# Mutating a minibinder against the psi subunit of DNA polymerase III

The target was the psi subunit of DNA polymerase III from Pseudomonadota.

Target sequence: MNEQQTIEALAWRILLCHKHPVSARLRFLIPSEAGVVLPQALPKLAVIAEQEQEAPVQCHPATALRCLQEALDIDWPLEPVGEFQLNMEVPGQILPVYLVALSGHELREPPPGTRWIDLPQSIGMPWLDRELLRRVYEVLIGFG

Starting binder: SNPELVAILEEIREELFALKRKVMGLIWAVQEAYDNGEITKEQKDKALGILFDMHEAVNDALEEVQEQIDANQ

A model of the two together, with the target as the first chain:
């Protein structure tokens, strides 16, 4: 109960992906219940920010990644992808969304409450979720 | 090693990546057309079925092409 309330107050979200080193097939670790970001869903009124704003200095991507790994009880070889820069506008704040990538050829067993999806599996999701994953694709695949 | 074969395989790999990008773009376009009421659910399901099969086949081909590149270096 209190851990749930603390997580809901998080000032960041993470998109977690795996890009196959040969085929560049993208897969994403997402919550089982809703949305595509971790460790919890975006606030209900979130929209993608139109212009780049400097995010408030609240949490460095590496710190957010460490916190995510603690929350999911994982110790994976994850690296932030600095080329991906995306902010959400939510009531009262700017919410950065960081991209992290799992290295290696193999996926890892998804922790409880999460699942892996292939990018085409996102088709049935709400537009915002599809758009977030599409932007990851543009950064990771569109230039090679 | 066979450098002429490797060069051909590398061209095939480039074309497969280009095809993958086109297939993914078409998948998004089909979903958007359905969301906008421009096509029926049946038309969407048929188109997506073809495109998902193509996406899978392109990923498989990319892995095979890389294996052949590695084997002929």

All structures and binding outcomes here were predicted by computer, not measured.

## F17N+W28D+H55V

Predicted binding was much weaker than for the starting design, which remained the running best. The variant could not be placed reliably on the target. Binder Phe17 had rested against target Ser23, Trp28 against Arg134 and Tyr137, and His55 against Pro120. Replacing these rings with smaller side chains probably removed too much contact surface.

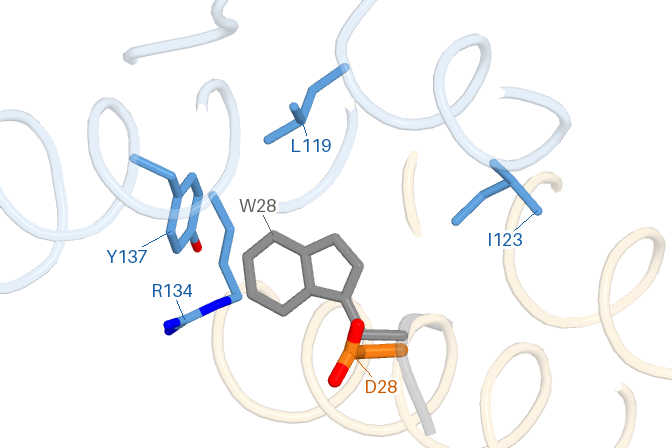
W28D near target Leu119, Ile123, Arg134 and Tyr137, overlaid on the earlier pose, with the old side chain gray, the new orange and target residues blue. In every panel, a dashed line is a polar contact in that particular model; the text follows the consensus of the predictions, so the two can differ.

## K20A+R21K+E63H

This variant had stronger predicted binding and became the running best. In the binder's first helix, Ala20 gave up lysine's hydrogen bonds to the backbone of target Ser23 and Ala24, while Lys21 settled against Ile141 and Gly142. In the second helix, His63 met target His20 and Val22 and hydrogen-bonded to Arg25. Binder Asn59 gained a hydrogen bond to the Ala24 backbone, perhaps because alanine left room.

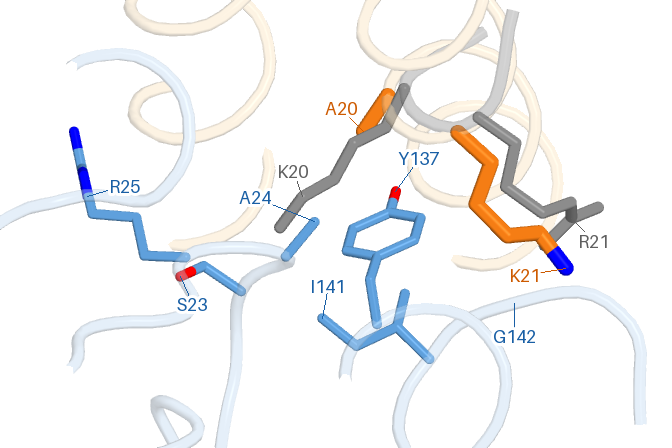
R21K and K20A with target Ser23, Ala24, Arg25, Tyr137, Ile141 and Gly142.

## F17K+K21R+E56A

Predicted binding fell sharply, and no dependable pose emerged. Binder Phe17 had covered target Ser23, Ala24 and Ile141, a largely uncharged patch that may suit lysine poorly. Ala56 also could not keep glutamate's salt bridge to target Arg25. The effect of Arg21 could not be separated from these changes.

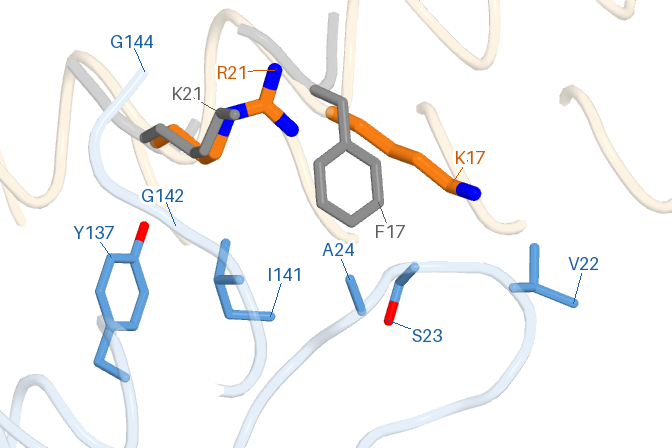
K21R and F17K with target Val22, Ser23, Ala24, Tyr137 and Ile141.

## A20V+I27V+Q31N

These mutations made predicted binding much weaker. Binder Val20 pressed against target Ala24, but the shorter Val27 lost Ile123, and Asn31 only grazed Arg130, whereas glutamine had reached both residues. Binder Trp28 also lost target Tyr137. Crowding at position 20 and insufficient reach at the others were both plausible causes.

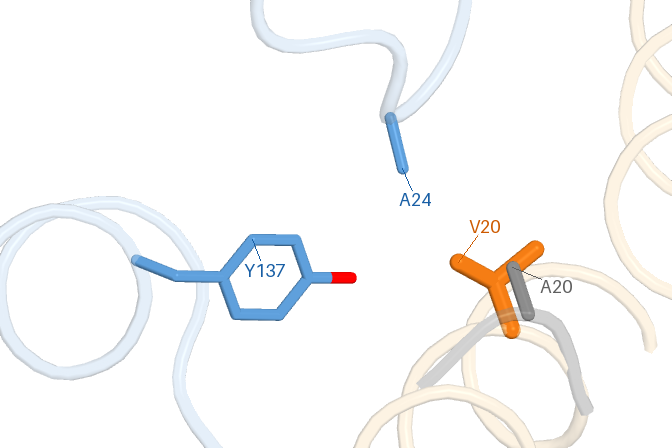
A20V beside target Ala24 and Tyr137.

## F17D+Q31R+D60H

The variant was predicted to bind far more weakly and had no trustworthy pose. Binder Asp17 replaced a contacting ring with a charge, Arg31 risked repelling target Arg130, and His60 removed the acid that had paired with target Arg25. Any of these could have contributed.

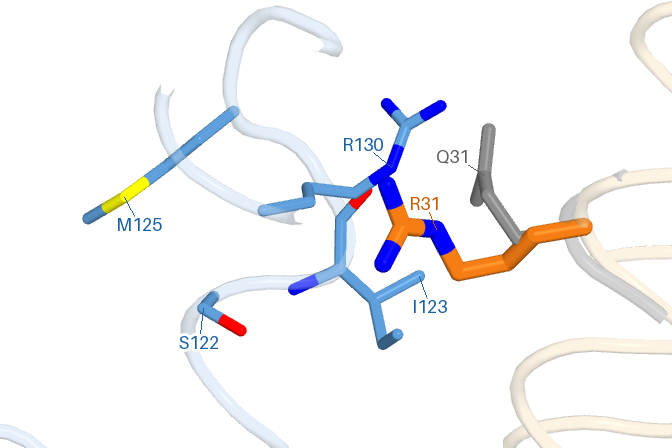
Q31R overlaid on the earlier pose, near target Ser122, Ile123, Met125 and Arg130.

## H63E

Restoring glutamate made predicted binding much stronger, giving a new running best. Binder Glu63 hydrogen-bonded to target His20 and Ser23 and formed a salt bridge with Arg25, where histidine had offered a hydrogen bond. Charge pairing probably explained the gain, and the earlier triple mutant had apparently improved despite E63H.

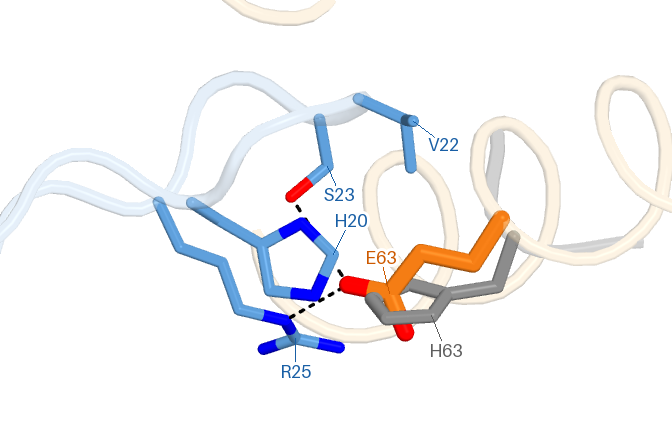
H63E with target His20, Val22, Ser23 and Arg25.

## L48M+F52N+H55S

Much weaker binding was predicted, with no reliable placement. In the binder's second helix, Phe52 had covered target Pro120 and Ile123, His55 had touched Pro120, and Leu48 had brushed Ile123. The small polar replacements at 52 and 55 probably left this hydrophobic patch poorly covered.

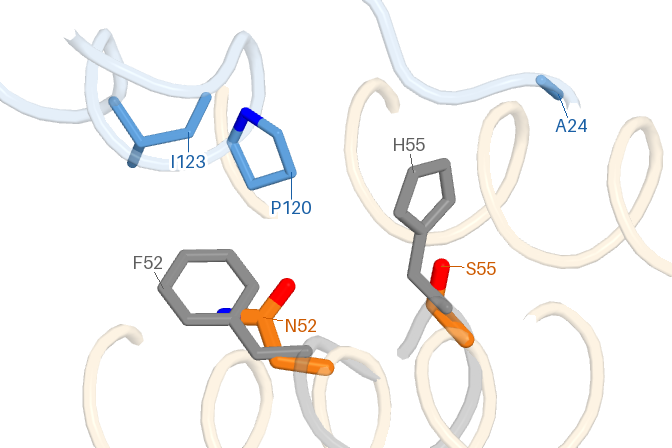
F52N and H55S overlaid on the earlier pose, near target Ala24, Pro120 and Ile123.

## F52S+D60G+E63H

Predicted binding dropped steeply, leaving the pose uncertain. The binder lost the Phe52 ring and two acids, Asp60 and Glu63, that had paired with target Arg25. Glycine can also destabilize a helix. Of these mutations, only E63H had been isolated as unfavorable, through its reversal.

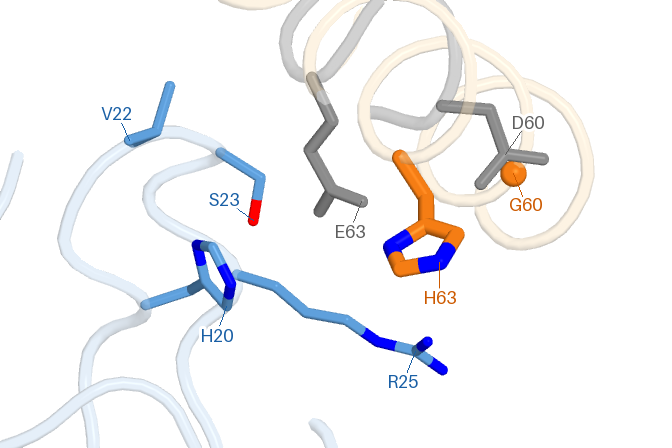
E63H and D60G with target His20, Val22, Ser23 and Arg25.

## K21F+M24Y+N59Y

Here predicted binding was far weaker, and the model found no convincing arrangement. Binder Lys21 had lain against target Ile141 and Gly142, Met24 among Leu119, Pro120 and Tyr137, and Asn59 along the Ser23–Arg25 loop. Rigid rings may have overfilled these sites, with tyrosine unlikely to reproduce asparagine's backbone hydrogen bond.

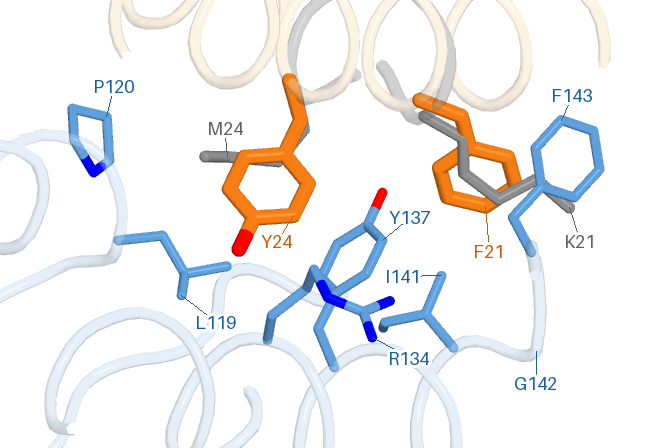
M24Y and K21F with target Leu119, Pro120, Tyr137, Ile141 and Gly142.

## I27M

Predicted binding was essentially unchanged, so the running best kept isoleucine. Binder Met27 touched the same target residues, Pro120 and Ile123. Binder Met24, Trp28 and Leu48 gained contact with Ile123 while Phe52 lost it, suggesting that the hydrophobic cluster rearranged without net benefit.

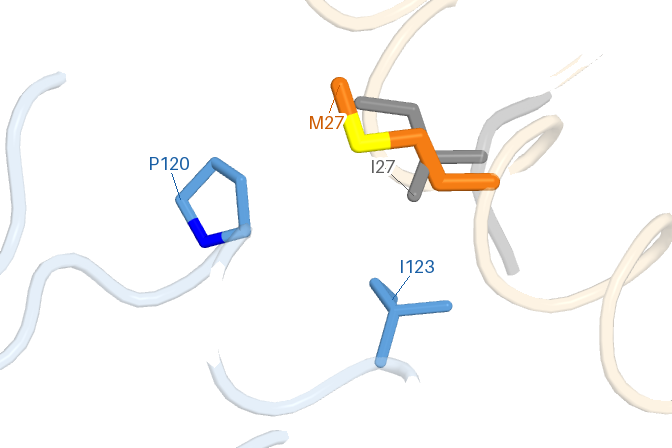
I27M against target Pro120 and Ile123.

## A20R

This single mutation greatly weakened predicted binding. Binder Arg20 hydrogen-bonded to the backbone of target Ser23, but Phe17 shifted from target Ala24 and Ile141 to Ser23, and Asn59 lost its Ser23 contact. The long side chain apparently disturbed its neighbors more than the new bond repaid.

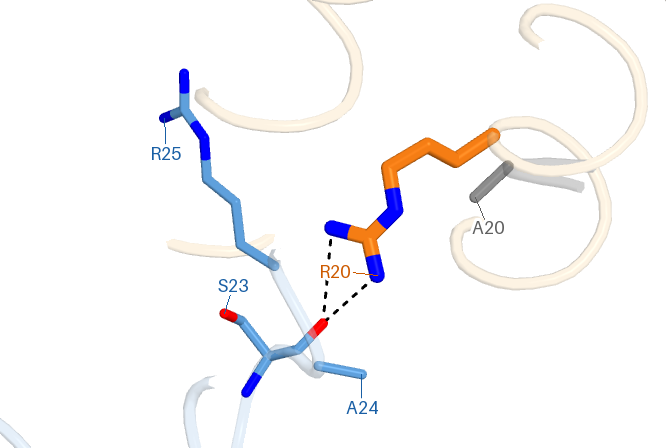
A20R beside target Ser23, Ala24 and Arg25.

## K21E+E56P+E63D

Binding was predicted to be much weaker, with no credible pose. Binder Pro56 removed a salt bridge to target Arg25 and probably distorted the second helix. Asp63 kept glutamate's charge with less reach, while Glu21 reversed the charge beside target Ile141 and Gly142. Their separate costs remained unknown.

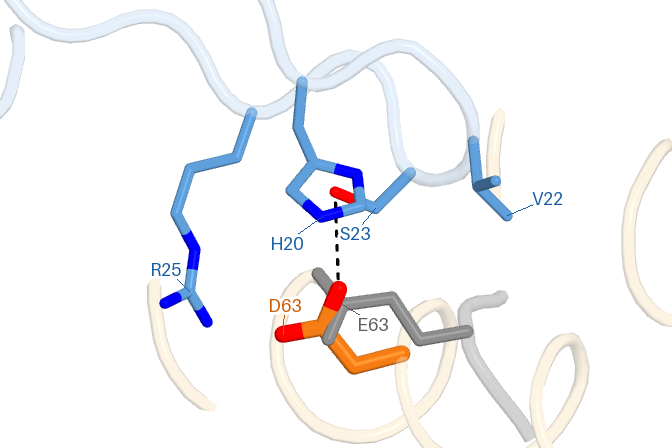
E63D with target His20, Val22, Ser23 and Arg25.

## F52L+D60Y+Q66E

The prediction was for far weaker binding. Binder Leu52 kept target Pro120 but lost Ile123, and Tyr60 merely skimmed Arg25, where aspartate had formed a salt bridge. Glu66 preserved the contact with target Val22, so the other mutations were the likelier causes.

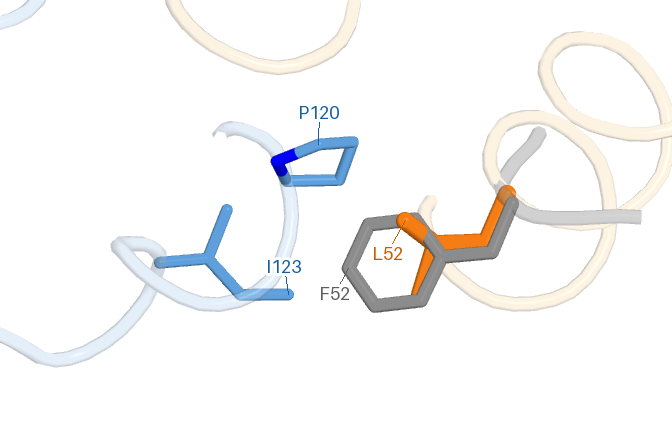
F52L beside target Pro120 and Ile123.

## K21R+I27M+H55D

Predicted binding grew stronger, and all three mutations entered the running best. Binder Arg21 kept target Ile141 and Gly142 and added Tyr137 and Phe143. Met27 still met Pro120 and Ile123, while Asp55 largely withdrew from Pro120. Since I27M alone had been neutral, arginine's broader contact was a plausible source of the gain, though no variant isolated it.

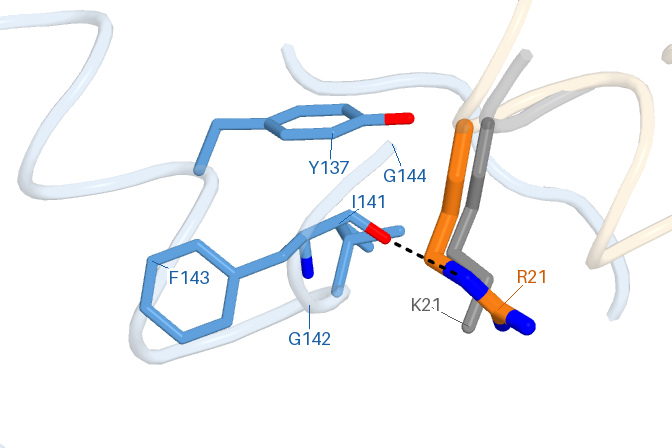
K21R with target Tyr137, Ile141, Gly142, Phe143 and Gly144.

## A20Q

Glutamine gave weaker predicted binding. Binder Gln20 hydrogen-bonded to the backbone of target Ser23, but Asn59 lost its bond to the Ala24 backbone and Asp60 its salt bridge to Arg25. As with arginine, a longer side chain seemed to disrupt more useful interactions nearby.

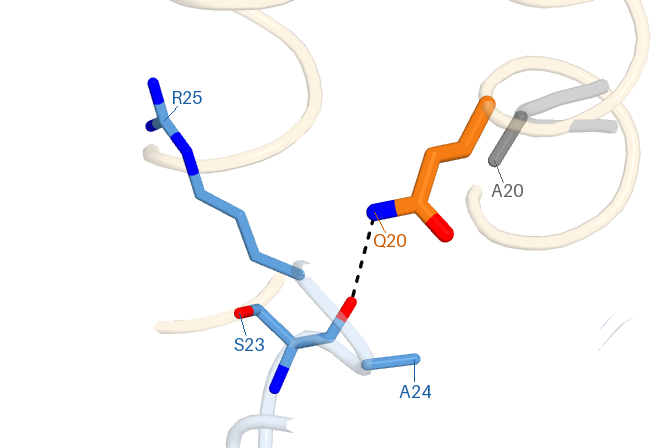
A20Q beside target Ser23, Ala24 and Arg25.

## D55N

Predicted binding stayed about level, and the running best kept aspartate. Both side chains only brushed target Pro120, suggesting that the negative charge at binder position 55 mattered little.

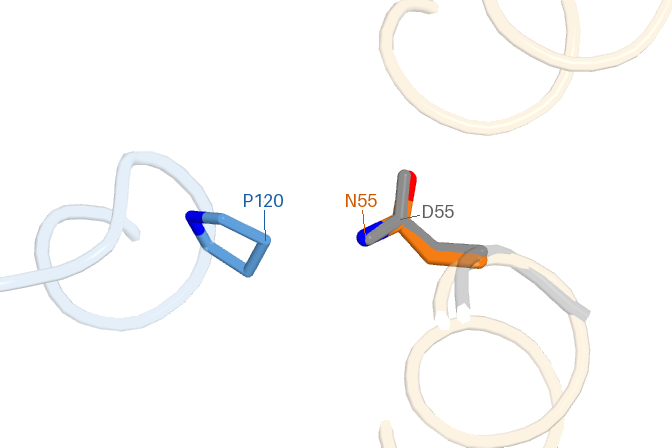
D55N near target Pro120.

## The final design

The best design overall came from the K21R+I27M+H55D variant. With Arg21 and Glu63 restored, it differed from the start by K20A+I27M+H55D. Its predicted binding was much stronger than the starting design's, and its interface was modelled with confidence.

Final binder: SNPELVAILEEIREELFALARKVMGLMWAVQEAYDNGEITKEQKDKALGILFDMDEAVNDALEEVQEQIDANQ

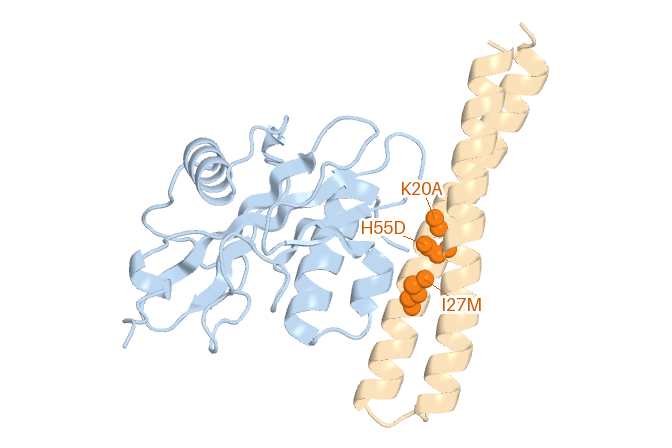
The final complex, with the target pale blue, the binder pale orange and side chains that differ from the start as orange spheres.

## What this target wants from a binder

At the target's His20–Arg25 loop, the predictions favored a small residue at binder position 20 and glutamate at 63, the best-isolated preferences. Alanine apparently left room for binder Asn59 to bond to the loop's backbone, while the acids Asp60 and Glu63 paired with target Arg25.

On the target's helices, the predictions favored hydrophobic cover from binder Met24, Trp28, Phe52 and either isoleucine or methionine at 27, spanning target Leu119, Pro120, Ile123 and Tyr137. Binder Phe17 covered target Ser23 and Ala24, Arg21 lay along Tyr137 and Ile141–Phe143, and Gln31 and Asp35 engaged Arg130. Binder position 55 accepted aspartate or asparagine.

The predictions disfavored long side chains at binder position 20, even when they made a hydrogen bond. On the less direct evidence of combined mutations, they also argued against replacing the binder's aromatics at 17, 28 and 52, removing acids near target Arg25, or putting proline or glycine into the second helix.